# Reshaping a minibinder's interface with a CaMKII association domain

## The starting design

The starting design was a 94-residue minibinder, modelled with a β-sheet lying against a short helix and its flanking loops on the target. That target was a eukaryotic protein containing a calcium/calmodulin-dependent protein kinase II (CaMKII) association domain.

Target sequence: MSPNNVETELIELNQKLLNGIAAGNYELYESLIDASITCFEPEAVGHLVEGHEFHKYYFDLPTSSNPVNTTMVRPHVRLLGEDAAVVCYARLTQTLDEDGAPTTAFCEETRVWQKVAGLWKNVHVHRSVN

Starting binder sequence: MRDRLSERDREELERQLRELVRRFMGLSLEVEEVYVRGGRIVFASGRARGPDFDNRLLIMAELDREGEILQALIIWYDERERRQRYKKVKVREE

Co-folded model of the target and the binder:
């Protein structure tokens, strides 16, 4: 598979992951992450979160039913050989606040993907907010 | 988006977090950071100490409409086992 096709695949998988997160779709999220994923999250400053328990708990909490749109701004893919890659982007999250007014949130993400048993899995994420 | 918290509300949440950690883990908690999202989700961190325990905790909790913690997930790193530990607690039935 050519590098361009792999890069396109990873951008599509990463967008699918973000869409799943925005929709509260834990099953989709879980299918795209490695069970031992590591995460730096702004919700957990100073902790390297390991595994799925933090996110599972978060997904199970009550959430808004307001529509959410997530956009990757100029995603960059860096292939690290055949079985690993880094995907970097600014992430825009567009939704409605409690008063129905539009809001846009911004963060920066670095996600490491690894091919595990022939399937790409997100194995690490670093999220920072401004 | 973090909610605005008055000093009074922050102090009350810290009191509840200290009580929660003492009740369910037998430890004293020095709260380092606490904030709320959407009026319902607490994110907090702090240093918890006891006779054989000295670790930083991460706490994620659900609030009821009166601002009382209903349940929480407590996370810390176990240095001896070299693994992250989780404890789910239910403070009250609602």
């Amino acid at each position: 598979m050519s590098p361009n096709n792999v890069e396109t695949e990873l951008i599509e998988l990463n967008q699918k992951l973000l869409n799943g997160i925005a929709a509260g779709n834990y099953e989709l999220y879980e299918s795209l992450i490695d069970a031992s994923i590591t995460c730096f999250e702004p919700e957990a400053v100073g902790h390297l979160v390991e595994g799925h328990e933090f996110h599972k708990y978060y997904f199970d909490l009550p959430t808004s039913s307001n529509p959410v749109n997530t956009t990757m701004v100029r995603p960059h893919v860096r292939l690290l050989g055949e079985d690993a890659a880094v995907v970097c982007y600014a992430r825009l999250t567009q939704t409605l606040d409690e008063d129905g007014a539009p809001t846009t949130a911004f963060c920066e993400e670095t996600r490491v993907w690894q091919k595990v048993a022939g399937l790409w899995k997100n194995v690490h994420v670093h999220r920072s907010v401004n | 988006m973090r909610d605005r918290l008055s000093e009074r509300d922050r102090e009350e949440l810290e009191r509840q977090l200290r009580e929660l950690v003492r009740r369910f883990m037998g430890l004293s908690l020095e709260v380092e950071e606490v904030y709320v999202r959407g009026g319902r989700i607490v994110f907090a961190s702090g240093r918890a100490r006891g006779p054989d325990f000295d670790n930083r905790l991460l706490i994620m909790a659900e609030l009821d409409r009166e601002g009382e913690i209903l349940q929480a997930l407590i996370i810390w790193y176990d240095e001896r086992e070299r693994r992250q530990r989780y404890k789910k607690v239910k403070v009250r039935e609602e």

All structures and binding outcomes here were computed, and none has experimental support.

The target's helix presented E53 and the aromatic residues F54, Y57 and Y58. The binder covered these rings with I41 and F43 on strand 2, L58 and M60 on strand 3, and L73 and I75 on strand 4. Around that patch, its R37 formed a salt bridge with target E43, and strand 5 hydrogen-bonded to the backbone of target E50.

Each candidate was built from, and compared with, the best design so far, called the reference.

## The aromatic patch and the neighboring loop

The first candidate carried I75Y, on strand 4, where isoleucine had rested against target F54. Set against the reference, this variant was predicted to be a weaker binder. It had no reliable pose, so its contacts could not be read. A tyrosine ring may have been too large for the space beside F54.

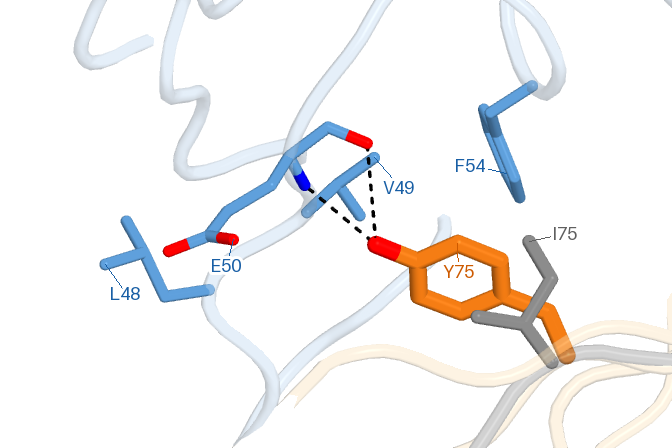
I75Y near target L48, V49, E50 and F54, with the old side chain in gray, the new one in orange and target residues in blue. Only one of the repeated predictions is pictured each time, with dashes for its possible hydrogen bonds; the description keeps to bonds found in a majority of the models.

Q84E changed a strand 5 glutamine that lay against target V49 and E50 and hydrogen-bonded to the E50 backbone. Its computed effect on binding was strongly unfavorable, and the model could not place the binder with confidence. Glutamate has nearly the same shape as glutamine, but it cannot donate a side-chain hydrogen bond, and its negative charge was probably unwelcome beside E50.

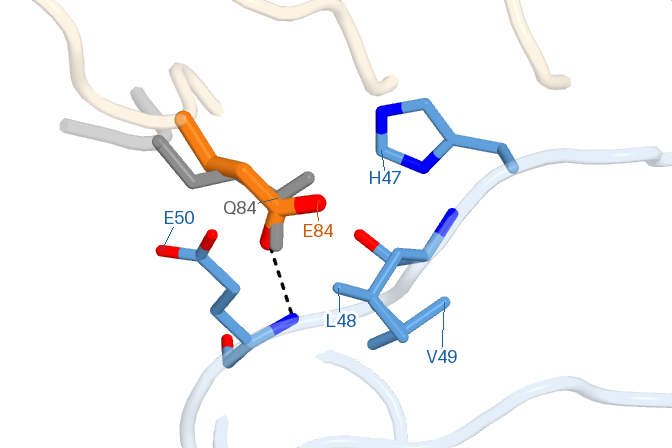
Q84E beside target H47, L48, V49 and E50.

M60Q replaced the strand 3 methionine that touched target F54, Y57, Y58 and L61. I'd call it a loser for predicted binding, by a wide margin. No dependable pose emerged. An amide among these largely nonpolar side chains would likely give up its hydrogen bonds to water and receive little in return.

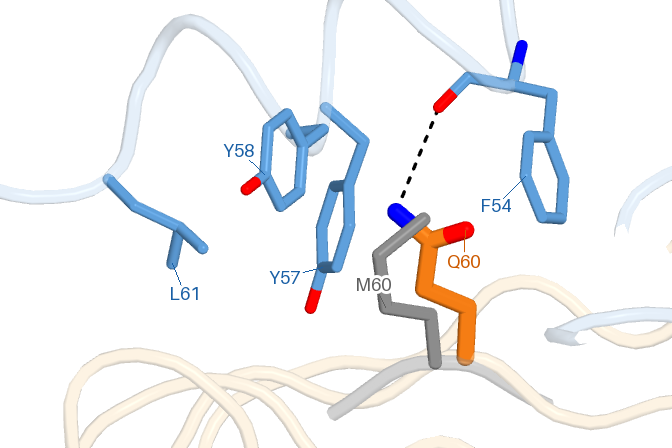
M60Q among target F54, Y57, Y58 and L61.

I75L exchanged the isoleucine on target F54 for its isomer. In the model, this binder outperformed the reference. Leucine kept F54 and also reached target H47, while binder L73 gained contact with F54. Moving the branch one carbon away from the backbone apparently improved the fit without adding bulk. I75L was carried into the new reference.

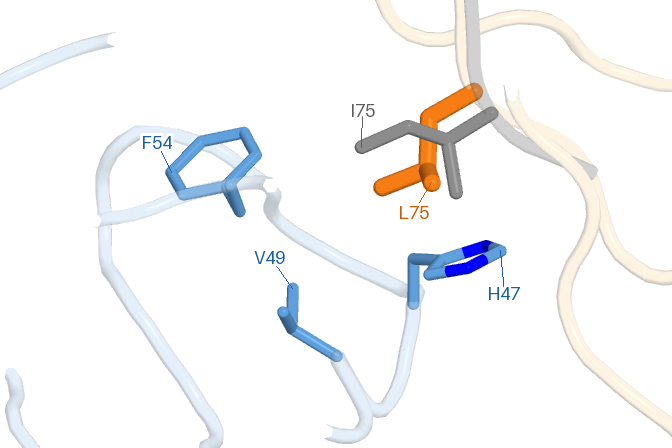
I75L with target H47, V49 and F54.

## Along the target's helix

The next candidate combined E62Q, on strand 3 against target L61 and P62, with Y86F, on strand 5 against target E53. The pair was predicted to preserve affinity at about the reference level. Both new residues kept those partners, suggesting that neither the charge at 62 nor the hydroxyl at 86 was essential, although opposing effects could have cancelled. Neither mutation was retained.

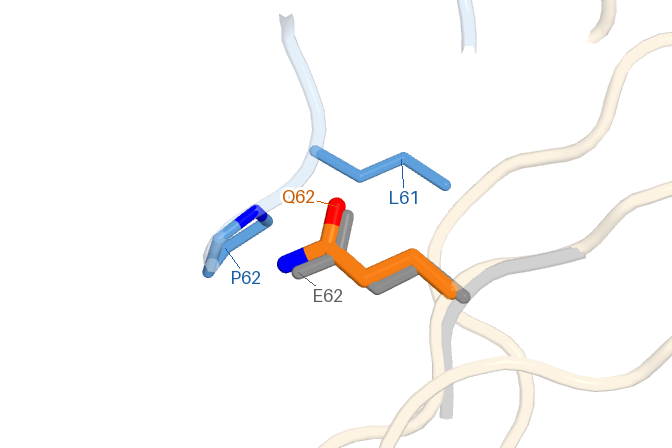
E62Q next to target L61 and P62.

L73E put a carboxylate on strand 4, where leucine had packed against target F54 and Y57. With this mutation, binding was expected to be far poorer, and the complex had no trustworthy arrangement. The likely cost was twofold: a hydrophobic contact disappeared, and a negative charge arrived among aromatic rings, close to target E53.

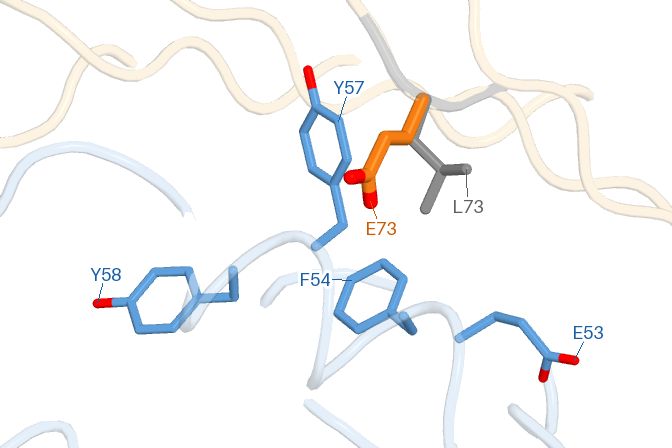
L73E, overlaid on the reference pose, with target E53, F54, Y57 and Y58.

Y86S removed the ring that had leaned on target E53. The variant was modelled as a stronger binder than the reference. Serine hydrogen-bonded to E53, and binder L73 traded its contact with target F54 for one with E53. A short hydroxyl side chain plausibly suited the glutamate better than a ring lying across it. The reference now held I75L and Y86S.

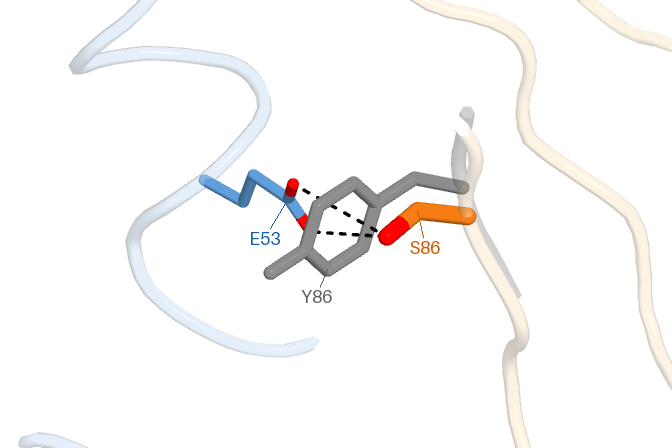
Y86S facing target E53.

F43K and S86R came together. Binder F43 had packed against target E43 and Y58, and S86 had made the hydrogen bond to target E53. The predicted effect was very unfavorable, with no well-defined pose. Positive charges near glutamates can look attractive, but this pair sacrificed an aromatic contact and put a long side chain in serine's place. Either change, or both, could have been responsible.

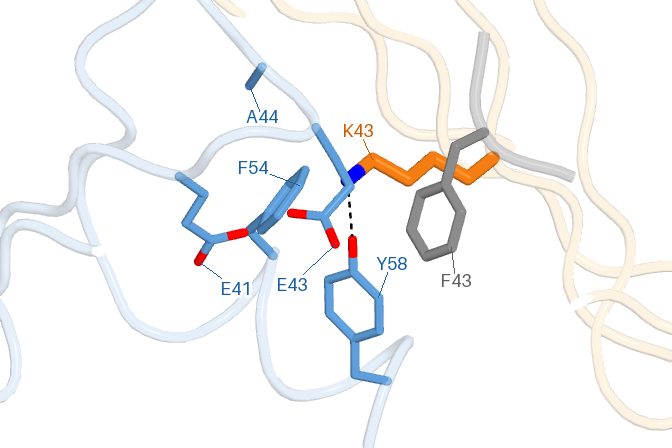
F43K near target E41, E43, A44, F54 and Y58.

M60Y introduced a ring where methionine had fitted among target F54, Y57, Y58 and L61. On the prediction, I'd count it a heavy loss for binding. The binder's placement became uncertain. Considered alongside M60Q, this suggested that the site needed a side chain both nonpolar and flexible, and that a rigid tyrosine could not follow its contours.

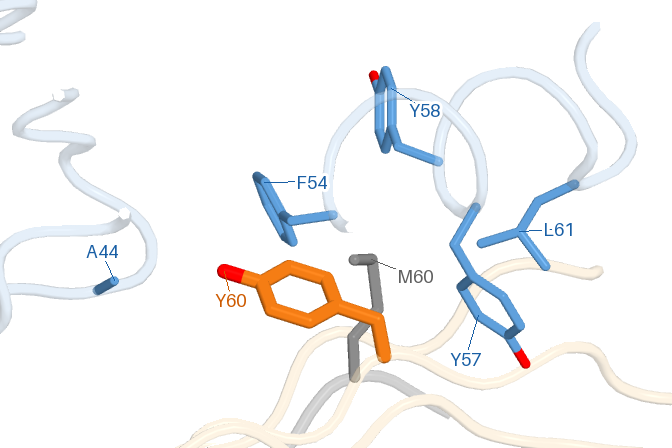
M60Y with target A44, F54, Y57, Y58 and L61.

Another candidate paired E62R with L73A. The glutamate had touched target L61 and P62, and the leucine target E53 and Y57. This binder fell far short of the reference in the calculation and gave no credible pose. Alanine may have left a gap over Y57, which would fit the earlier sensitivity of position 73, but the arginine's contribution could not be separated.

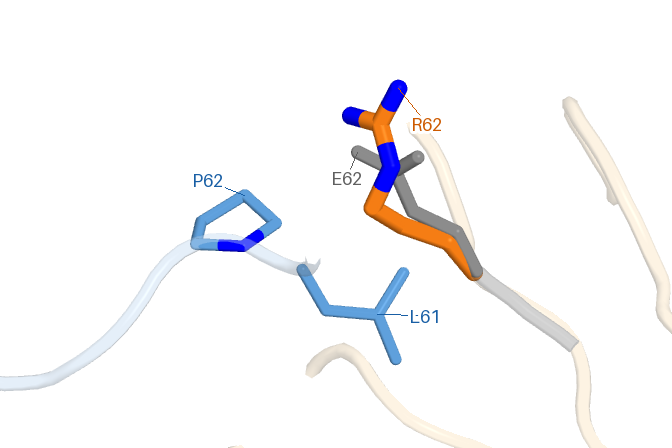
E62R, overlaid on the reference pose, beside target L61 and P62.

S86F placed a phenyl ring where serine had hydrogen-bonded to target E53. It was predicted to reduce affinity. Phenylalanine only packed against E53, while binder L73 switched from E53 back to target F54 and binder Q71 gained a hydrogen bond to target Y57. That gain evidently did not compensate. Both rings tried at 86 had now fared worse than serine, pointing to a preference for a small polar residue.

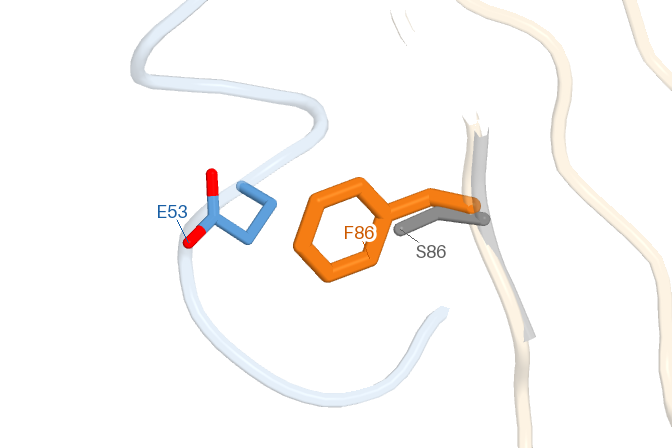
S86F against target E53.

## Across the binder's sheet

Y35F and L75Y were tested as a pair. Binder Y35, on strand 1, had only grazed target P42 and E43, while L75 sat on target F54. With both mutations, modelled binding was much poorer.

Yet new contacts appeared. F35 packed against target E43, and Y75 touched target V49 and F54 and hydrogen-bonded to the E50 backbone. Binder Q84 gained a hydrogen bond to the backbone of target L48, while Q71 stopped packing against target Y57. These contacts did not explain so large a decline. The earlier I75Y result cast suspicion on the tyrosine, though Y35F was never tested alone.

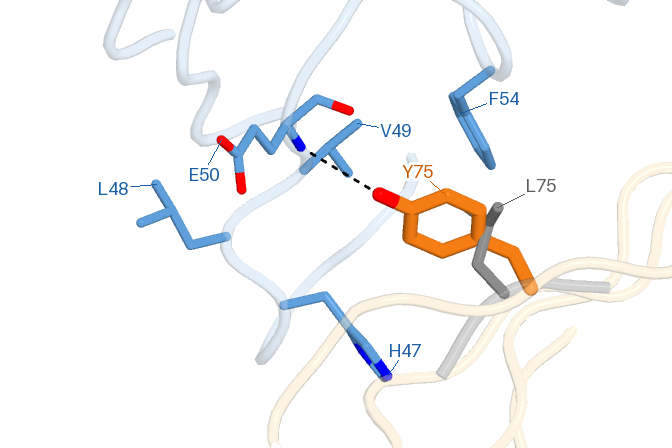
L75Y with target H47, L48, V49, E50 and F54.

R56V and M60L both altered strand 3. The arginine had hydrogen-bonded to the backbone of target V45, and the methionine had spanned target F54, Y57, Y58 and L61. Against the reference, the variant was computed to be a far weaker binder.

V56 merely brushed target H47, and L60 kept F54 and Y57 but missed Y58 and L61. Binder Q84 also lost a hydrogen bond to H47, although binder Y35 and F43 gained contacts with target E43 and F54, respectively. Leucine's shorter, branched chain may have filled the site poorly, but the two mutations were not separated.

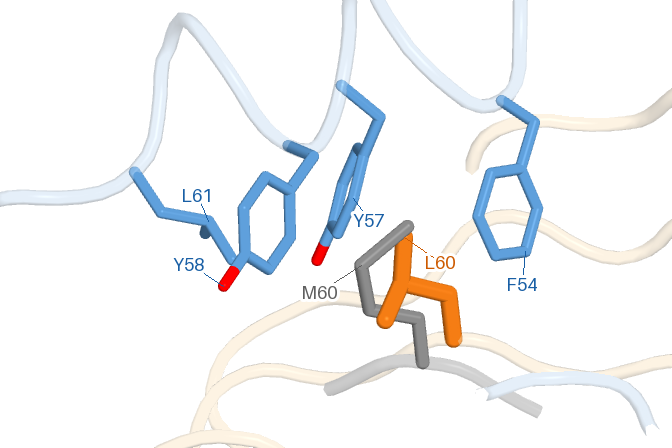
M60L among target F54, Y57, Y58 and L61.

E62Y changed the glutamate lying against target L61 and P62. Its predicted effect on binding was favorable. Tyrosine kept both partners, and its ring probably offered leucine and proline a better nonpolar surface.

Other contacts shifted too. Binder F43 reached target F54, M60 lost target L61, and Q84 lost its hydrogen bond to target H47. Binder Q71 exchanged a backbone hydrogen bond to target Y57 for one through its side chain. E62Y joined I75L and Y86S in the reference.

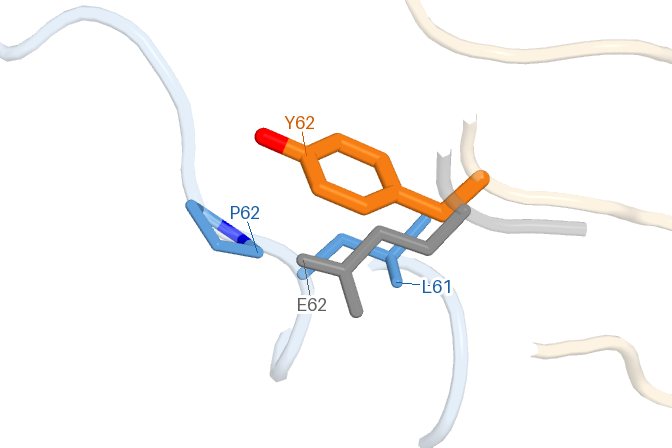
E62Y alongside target L61 and P62.

## The edges of the interface

L27V was combined with Q71H. Binder L27 lay in a loop with no stable target contact, whereas Q71, on strand 4, packed against and hydrogen-bonded to target Y57. I'd call this pair a winner for predicted binding.

H71 kept both interactions and added a backbone hydrogen bond to Y57. Binder K88 gained contact with Y57, while A72 lost its backbone hydrogen bond to that residue and F43 lost target F54. V27 still made no lasting contact. Histidine, an aromatic ring able to hydrogen-bond, seemed the likelier contributor, but an indirect effect of valine could not be excluded. Both were carried forward.

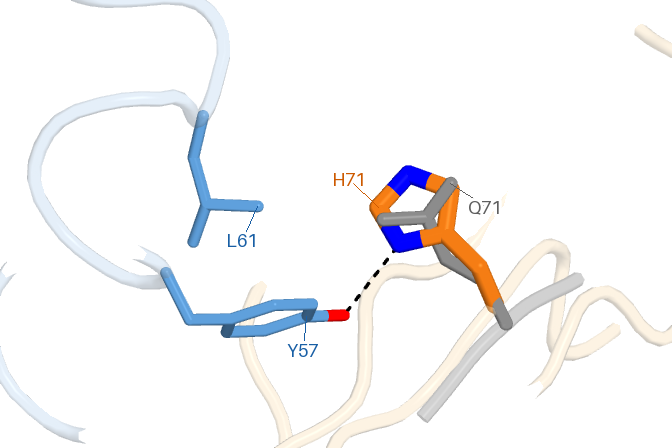
Q71H near target Y57 and L61.

M1F changed the binder's N-terminal residue, which had no persistent contact with the target. In the model, the candidate performed much like the reference. Phenylalanine touched target A105, outside the main site, but a contact from a presumably mobile terminus seemed to add little. The mutation was not kept.

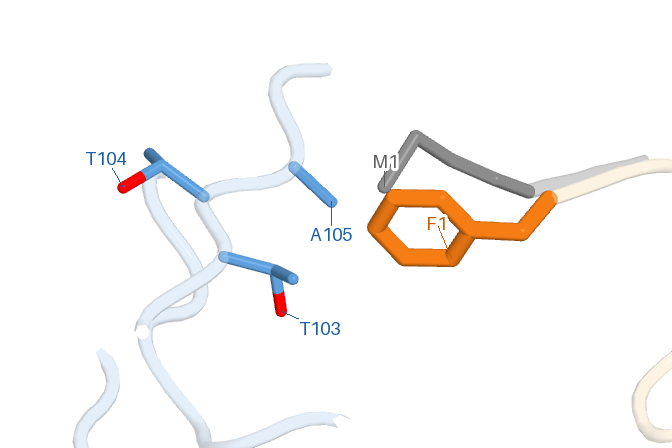
M1F near target T103, T104 and A105.

R56H replaced an arginine that, in this reference, hydrogen-bonded to the backbone of target V45 and both packed against and hydrogen-bonded to target H47. It was predicted to leave affinity about the same. Histidine kept the H47 interactions but lost V45, and binder L73 regained target F54. The V45 bond therefore appeared dispensable, and the reference stayed unchanged.

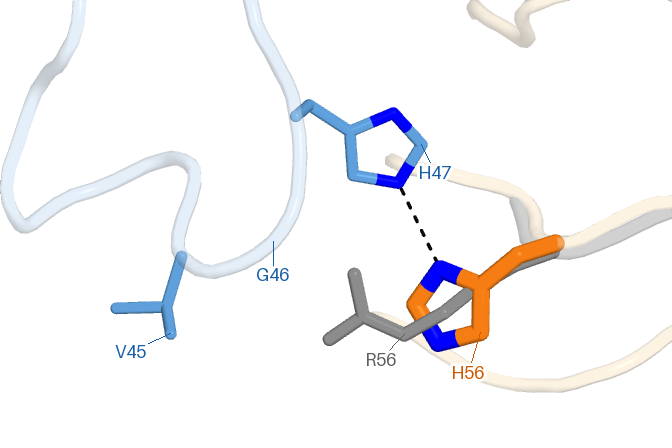
R56H beside target V45, G46 and H47.

R56N put a short amide in place of the same arginine and its links to target V45 and H47. Binding was expected to be comparable with this change, although asparagine scarcely reached H47. Those hydrogen bonds may have been exposed enough for water to replace them at little cost. R56 was retained.

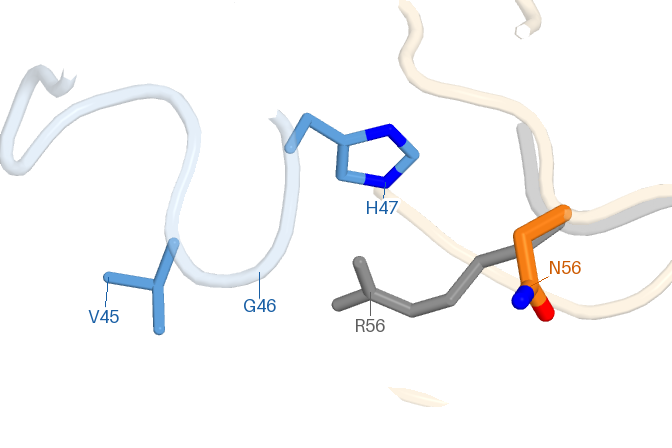
R56N beside target V45, G46 and H47.

## What this target wants from a binder

The best design carried L27V, E62Y, Q71H, I75L and Y86S. It was predicted to bind far better than the starting design, with a confidently modelled interface.

Final binder sequence: MRDRLSERDREELERQLRELVRRFMGVSLEVEEVYVRGGRIVFASGRARGPDFDNRLLIMAYLDREGEILHALILWYDERERRQRSKKVKVREE

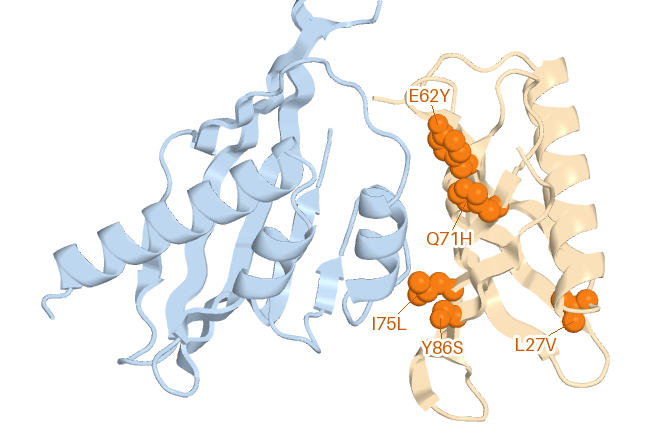
The final complex, with the target in pale blue, the binder in pale orange and side chains that differ from the start as orange spheres.

The predictions favored closely fitted nonpolar side chains over target F54, Y57 and Y58: flexible methionine at binder position 60 and leucines at 73 and 75. Binder I41, F43 and L58 completed that surface, and R37 kept its salt bridge to target E43, though none of these four was mutated alone.

Around the patch, they favored tyrosine at 62 against target L61 and P62, neutral glutamine at 84 by the target E50 backbone, and a small hydrogen-bonding serine at 86 for target E53. Histidine at 71 appeared to suit target Y57, with the caveat that it arrived with L27V. Position 56 tolerated histidine or asparagine, and an added N-terminal contact brought no clear gain.

The changes to avoid, by these predictions, were glutamate at 73 or 84, glutamine at 60, tyrosine at 60 or 75, and an aromatic ring at 86.